# Fitting a Helical Minibinder to a Nucleoside/Nucleotide Kinase Family Protein

A site built from a helix and neighboring strands poses a mixed chemical problem. Its leucines and valines offer nonpolar surface to bury, while nearby backbone groups and charged side chains need polar partners or continued access to water. The target here, a nucleoside/nucleotide kinase family protein from Paracoccaceae, presented such a site to a 73-residue minibinder.

Target sequence: MPGPRSVVALAGAPGSGKSTLAEALVARLPGAVLLPMDGFHLDDRVLDARGLRARKGAPETFDAAGFVALLGRVRAGGEVVFPIFDRSREIAIAGAGVIAAETRLVVVEGNYLLLDRDPWRAASYDLTVMLDVPEAELRRRLTARWQGYGADVEAHLQNDMTNALTVIRESRPADLVV

Starting binder sequence: DDDDDEEFIRILVRIILALLKLAKRSKNPALKRILGEGKEEAKEEIEEEDPELAEEILEEIREMRAEAAARRR

The predicted pose of the binder on its target:
């Protein structure tokens, strides 16, 4: 047996830069694997049926129980396949990522990894990191993002900021705040 | 832009240092190997951007090596 597997949570609000940081971290750590929470987005069919399409990205728009269950399998140390969210098609693709049995470090990245709310609360990690970006800075970054896309800035920004404040206000303490 | 890049590197280094402390605390040699290789790859980048953090990394490496040497006698 190659030894214990370590699981690190890299959490942060939308606009915090957590995805870029997680990718950079994994690129510098040979054999580490990135597990993004985004693969657990509920499909638009489910969101439409629940009237949640406008809140896409909110905690209730993810398969949180599925994420927590898969994380338990990751911590158990075997091979785990996981879904990856495809941005170009706006869908989650089952079985698209692999954590090999030999993998000893998994970096999990997502908004709600430390959310103090069931089922997110049941998630367990060996080290937890929160990117602490002030609300005003998050607002500036998210405004610029939506303006750059040419989208309806007001509606998208309101949704993103609601989700950002949820992360800021309702997350469990992290081992490291950066 | 240069300040943003330096801050990004500082954050990466802080996370790597936290992982090194975890590896030491949990006596996890697989994690130590991963982190040792990662530190060497990032070393030049860190030295250019933040020499104080580079020295902190070197100190953690020295502690890791001293601990390993003590076990081997």
């Amino acid at each position: 047996m190659p030894g214990p597997r370590s699981v690190v949570a890299l959490a942060g609000a939308p606009g915090s830069g957590k995805s870029t940081l997680a990718e950079a971290l994994v690129a510098r750590l040979p054999g580490a694997v990135l597990l993004p929470m985004d693969g657990f987005h509920l499909d638009d069919r489910v969101l439409d049926a629940r009237g949640l399409r406008a809140r896409k990205g909110a905690p209730e728009t993810f398969d949180a129980a599925g994420f927590v269950a898969l994380l338990g399998r990751v911590r158990a140390g075997g091979e785990v396949v996981f879904p990856i969210f495809d941005r170009s098609r706006e869908i989650a693709i089952a079985g698209a990522g692999v954590i090999a049995a030999e993998t000893r470090l998994v970096v999990v990245e997502g908004n709600y990894l430390l959310l103090d709310r069931d089922p997110w609360r049941a998630a367990s990690y060996d080290l937890t990191v929160m990117l602490d970006v002030p609300e005003a800075e998050l607002r500036r970054r998210l405004t610029a993002r939506w303006q750059g896309y040419g989208a309806d800035v007001e509606a998208h920004l309101q949704n993103d900021m609601t989700n950002a404040l949820t992360v800021i206000r309702e997350s469990r303490p992290a081992d490291l705040v950066v | 832009d240069d300040d943003d890049d330096e801050e990004f590197i500082r954050i990466l280094v802080r996370i790597i240092l936290a992982l090194l402390k975890l590896a030491k605390r949990s006596k996890n040699p697989a994690l130590k190997r991963i982190l040792g290789e990662g530190k060497e790859e990032a070393k030049e980048e860190i030295e250019e951007e933040d020499p104080e953090l580079a020295e902190e990394i070197l100190e953690e490496i020295r502690e890791m090596r001293a601990e390993a040497a003590a076990r081997r006698r």

Every structure below, and every gain, loss or tie in binding, was computed rather than measured.

At the start, the binder's first helix lay against target helix residues T20, L21, A24, L25 and R28 and target strand residues including V8, L127, V177 and V178. The following loop and second helix reached the target around P4, S6, L29, R104 and L105. Each step made one or more replacements in the working design, meaning the best binder so far.

## 1. R14Y + E37G

The R14Y + E37G variant, set against the working design, was predicted to be a far weaker binder. Binder R14 had hydrogen-bonded to the backbone of target V177 while resting against target V178. Tyrosine kept the packing but lost the bond. In the second helix, binder E37 had leaned on target P30, whereas glycine only grazed target R28. Binder N28 also lost its hydrogen bond to target S6.

Both the missing backbone bond and glycine's tendency to loosen helices could have contributed, and this pair could not separate them. Neither replacement was kept.

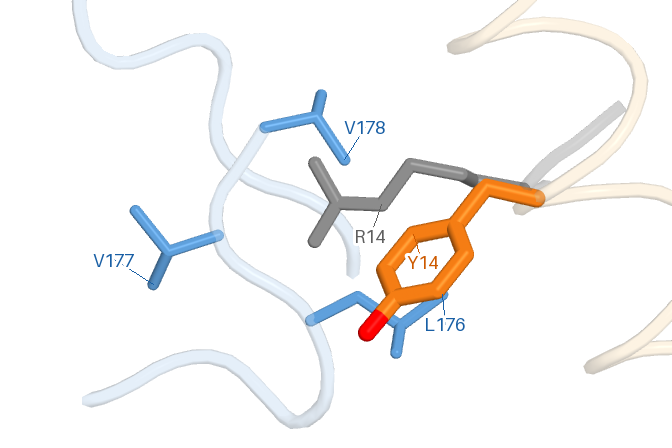
R14Y beside target L176, V177 and V178, with the old side chain in gray, the new one in orange and target residues in blue. Each close-up shows one of several predicted models, with close polar atoms joined by dashes; the text follows the consensus of the predictions, so the two can differ.

## 2. A30Y

The A30Y variant lost predicted affinity. Tyrosine touched target R104, as alanine had, but binder N28 lost its bond to target S6 and binder I34 left target L29. The large ring may have shifted the loop and second helix, at a cost that a new contact between binder L19 and target L25 did not repay. Alanine stayed.

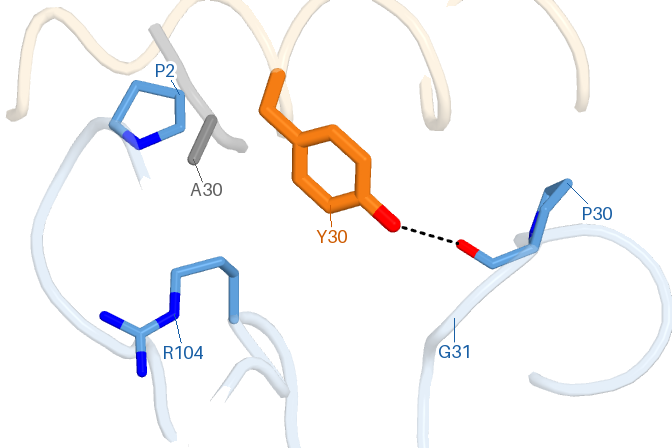
A30Y with target P2, P30, G31 and R104.

## 3. R14L + L19I

In terms of modelled binding, R14L + L19I made the binder inferior to the working design. Leucine at position 14 had no side-chain donor for the target V177 backbone and merely brushed target L176. Isoleucine at position 19 kept target V8 but exchanged target L127 for L25, and binder I34 slid from target R104 and L105 toward P30. Either replacement could have been responsible, and both were dropped.

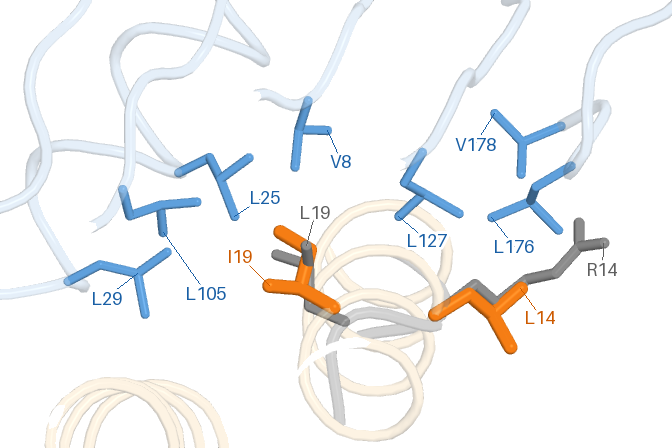
R14L and L19I among target V8, L25, L127, L176 and V178.

## 4. I9L + L12K

With I9L + L12K in place, the binder was predicted to underperform the working design by a wide margin. Binder I9 had hardly reached target R28, but binder L12 had nestled among target L21, A24, L25 and R28.

The variant could not be placed reliably on the target, so its contacts were unknown. Putting a positive charge among leucines and beside an arginine was a plausible cause, although I9L was never tested alone. The pair was discarded.

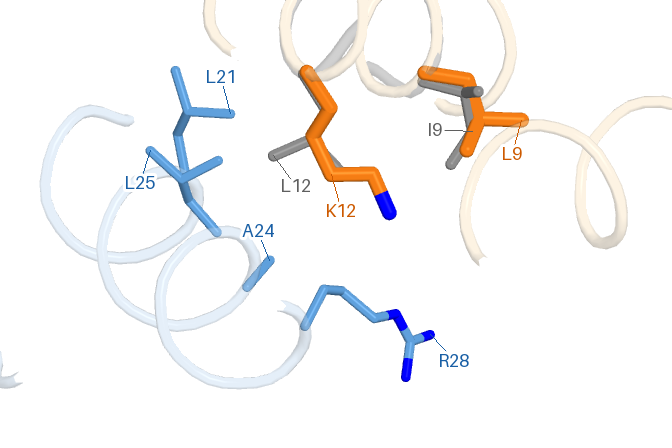
I9L and L12K with target L21, A24, L25 and R28.

## 5. L19V

L19V was expected to render the binder less potent at binding than the working design. Leucine had spanned target strand residues V8 and L127, while the shorter valine reached only V8. Binder A30 and I34 also came away from target R104. Being nonpolar was apparently not enough here: reach seemed to matter, and valine's branching close to the backbone also suits a helix less well. Leucine was retained.

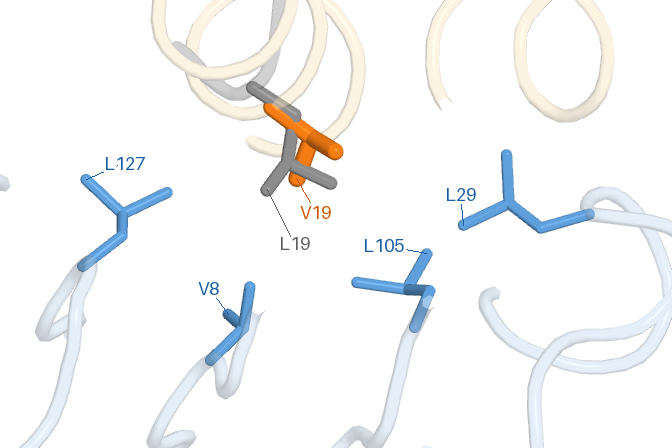
L19V facing target V8, L29, L105 and L127.

## 6. L31N

The calculations on L31N suggested much poorer binding. Binder L31 had packed against target L105. Asparagine gave that up and hydrogen-bonded to target S6, while binder N28 lost its own bond to that serine. The binder thus appeared to sacrifice nonpolar burial merely to swap one hydrogen bond for another, showing why a new bond must be weighed against what it displaces. L31N was rejected.

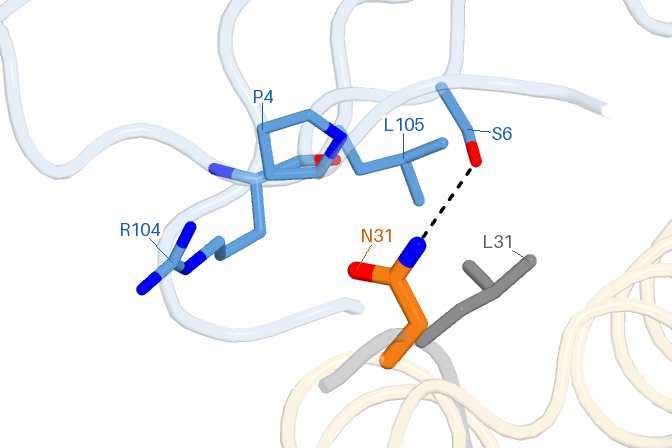
L31N near target P4, S6, R104 and L105.

## 7. L12Y

Set against the working design, the L12Y variant was computed to be a roughly equivalent binder. Tyrosine held on to target L25 and R28 but left target L21 and A24, and binder I16 moved from target L25 to L29. The broad ring perhaps buried enough surface to offset the lost contacts. With no advantage to tyrosine, leucine remained.

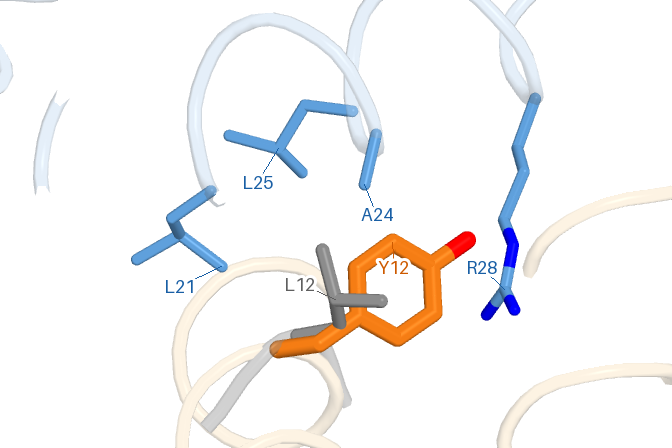
L12Y against target L21, A24, L25 and R28.

## 8. L12Y + L19A

The L12Y + L19A variant lost a great deal of predicted affinity. Tyrosine again lay on target L25 and R28, but alanine at position 19 lost target V8 and scarcely reached target L127.

Because L12Y alone had been neutral, L19A was the likely cause, at least alongside tyrosine. Together with the valine result, this suggested a penalty that grew as the side chain shrank. Neither replacement was carried forward.

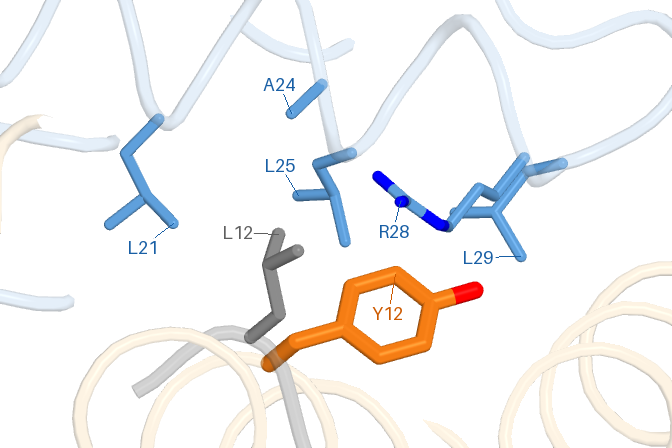
L12Y, one replacement of the pair, with target L21, A24, L25, R28 and L29.

## 9. E6A

For binding the target, E6A was predicted to make the binder superior to the working design. Neither glutamate nor alanine had a lasting target contact, so the contacts did not explain the gain. Alanine favors helices, and removing a charge from the binder's very acidic N-terminal stretch might have eased internal repulsion. E6A entered the working design.

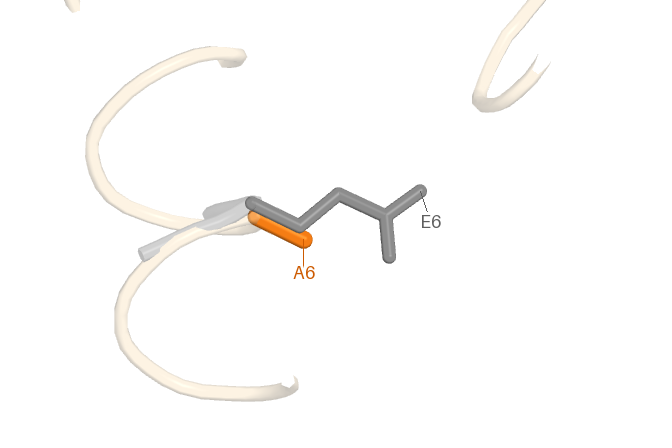
E6A, with no target residue near enough to be drawn.

## 10. I16E

With I16E in place, the binder underperformed the new working design in the predictions. Isoleucine had made only glancing contact with target L25 and R28. Glutamate formed a salt bridge to that arginine, while binder I34 lost target R104 and L105.

A salt bridge requires both charges to shed some water, and this one may not have covered the cost of placing a carboxylate beside nonpolar surface. Isoleucine stayed.

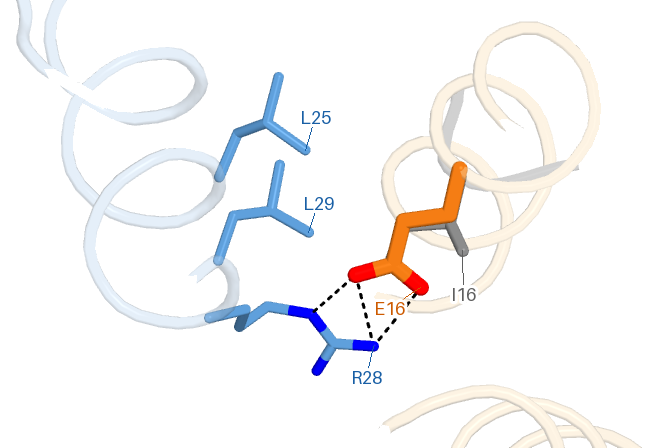
I16E beside target L25, R28 and L29.

## 11. A30I

A30I was expected to leave the binder far less potent at binding than the working design. Isoleucine kept target R104 and added target P2, and some new packing appeared elsewhere. However, binder N28 lost its bond to target S6, and binder I34 lost target R104 and L105. As with tyrosine, extra bulk at position 30 seemed to unseat its neighbors, and the replacement was dropped.

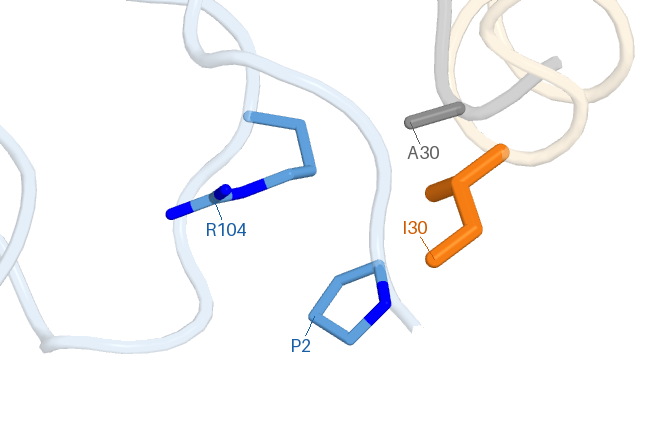
A30I with target P2 and R104.

## 12. I11Q

Modelling I11Q suggested essentially unchanged binding. Glutamine lay against target L21 and V178, just as isoleucine had. Its methylene groups could presumably supply the packing while its amide stayed within reach of water. The working design kept isoleucine at this step.

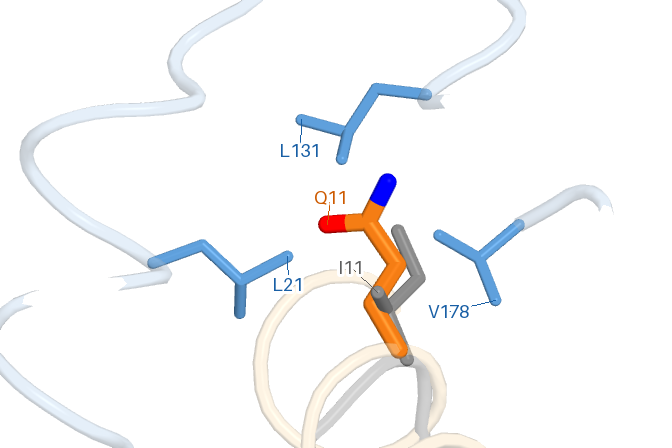
I11Q near target L21, L131 and V178.

## 13. I11Q + E49V

The I11Q + E49V variant, set against the working design, was predicted to be a stronger binder. Glutamine again preserved the contacts with target L21 and V178. Binder position 49, in the second helix, had no persistent target contact before or after, although binder A30 newly touched target G3.

Since I11Q alone had been neutral, the gain pointed to E49V or to the combination, by a route the contacts left unclear. Both replacements joined E6A in the working design.

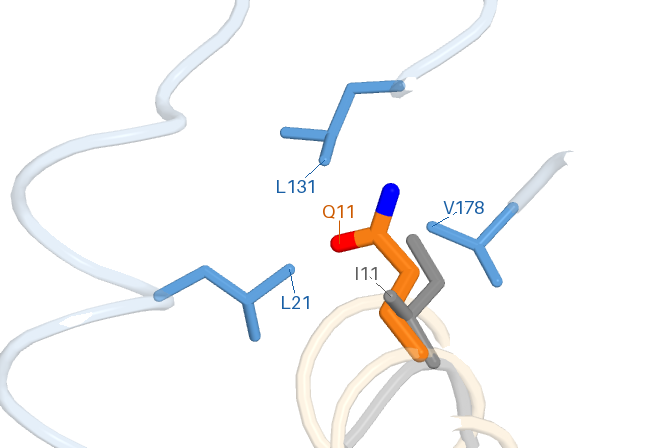
I11Q, one replacement of the pair, with target L21, L131 and V178.

## 14. I16E + S26K

The I16E + S26K variant lost computed affinity. Glutamate kept isoleucine's contact with target L25 and again formed a salt bridge with target R28. Binder position 26, in the loop, made no steady contact as either serine or lysine, and binder A30 lost target G3. The result echoed the single I16E replacement, making glutamate the likelier cause. The pair was set aside.

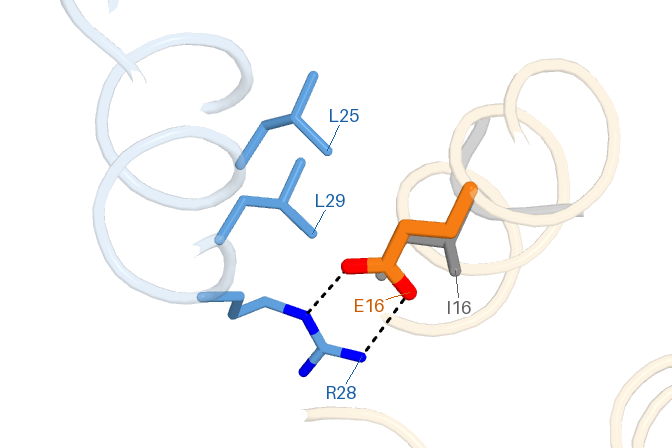
I16E, one replacement of the pair, beside target L25, R28 and L29.

## 15. S26K

In terms of predicted binding, S26K left the binder about on par with the working design. Lysine, like serine, found no lasting partner on the target. Binder R33 picked up target M1, while binder A30 lost target G3. This tie strengthened the inference that I16E had caused the previous loss. S26K was not adopted.

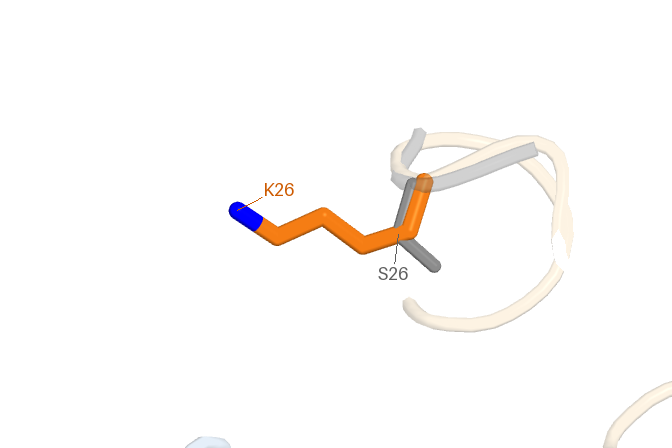
S26K, with no target residue close enough to appear.

## 16. G38A

With G38A in place, the binder was predicted to outperform the working design. Glycine had skimmed target R28, and alanine lightly touched both target R28 and L29. Elsewhere, binder N28 gained a hydrogen bond to the target R104 backbone and binder L31 settled against target S6. Binder L12, I16 and A30 lost their packing on target A24, L25 and G3, respectively.

Alanine restricts the backbone more than glycine does, so it may have steadied the second helix and helped seat the preceding loop. G38A was carried forward.

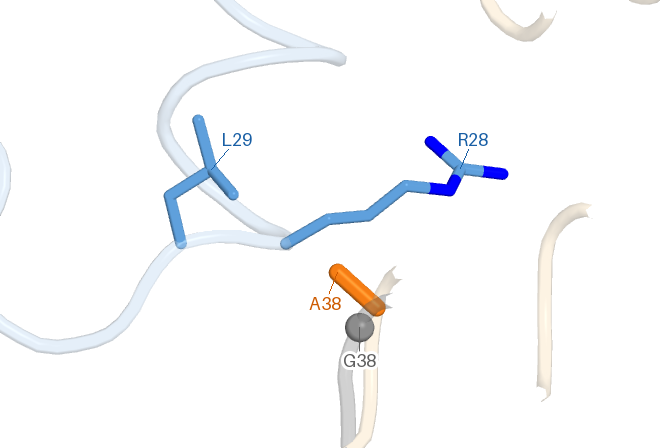
G38A near target R28 and L29.

## 17. R14L

R14L was expected to render the binder less potent at binding than the working design. Leucine still rested on target V178 but could not bond to the target V177 backbone. The contacts just gained by binder N28 and L31 also disappeared.

Tested alone, this replacement supported what the earlier pairs had only hinted at: packing at position 14 probably could not substitute for arginine's hydrogen bond. Arginine was retained.

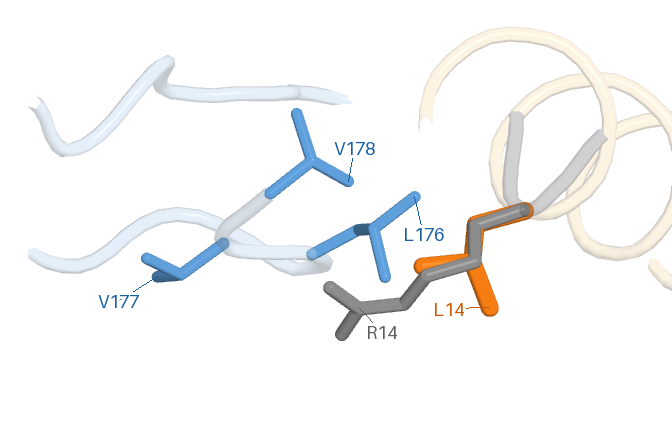
R14L beside target L176, V177 and V178.

## The resulting design

The best design overall carried E6A + I11Q + G38A + E49V. It was predicted to bind far better than the starting binder, and its interface was modelled with confidence.

Final binder sequence: DDDDDAEFIRQLVRIILALLKLAKRSKNPALKRILGEAKEEAKEEIEEVDPELAEEILEEIREMRAEAAARRR

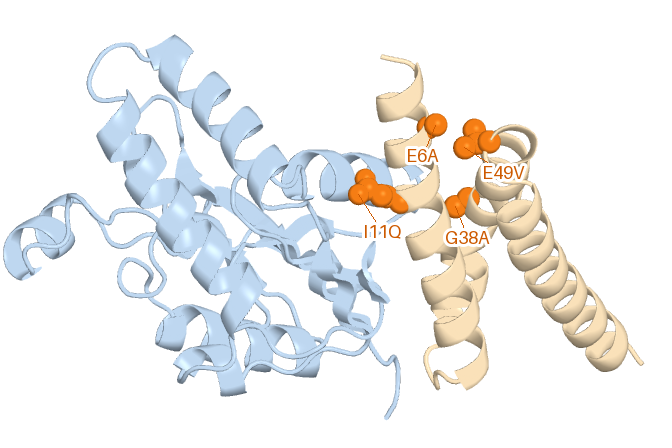
The whole final complex, with the target in pale blue, the binder in pale orange and the side chains that differ from the start as orange spheres.

## What this target wanted from a binder

The predictions favored a largely nonpolar face on the first helix. Binder F8, L12 and I15 covered the target helix, while I15, A18 and L19 reached the strands, although F8, I15 and A18 were never varied. Position 19 did best with leucine's full reach. Position 12 accepted leucine or tyrosine, and position 11 accepted isoleucine or glutamine.

Around that face, the favored designs kept binder R14 bonded to the target V177 backbone, binder N28 bonded to target P4, S6 and eventually R104, and binder E45 paired with target R28. Of these, only R14 was tested directly. On the second helix, the predictions preferred a small alanine at position 30, leucine at 31 against target L105, and alanine over glycine at 38, with I34 packing alongside.

They disfavored shortening binder L19, enlarging A30, replacing R14, and introducing asparagine at 31 or glutamate at 16, even when a new polar bond resulted. Lysine at 12 was also suspect, though tested only in a pair. The predicted gains came with replacements at positions that touched the target little or not at all, which favored preserving the main contacts while refining the helices that carried them.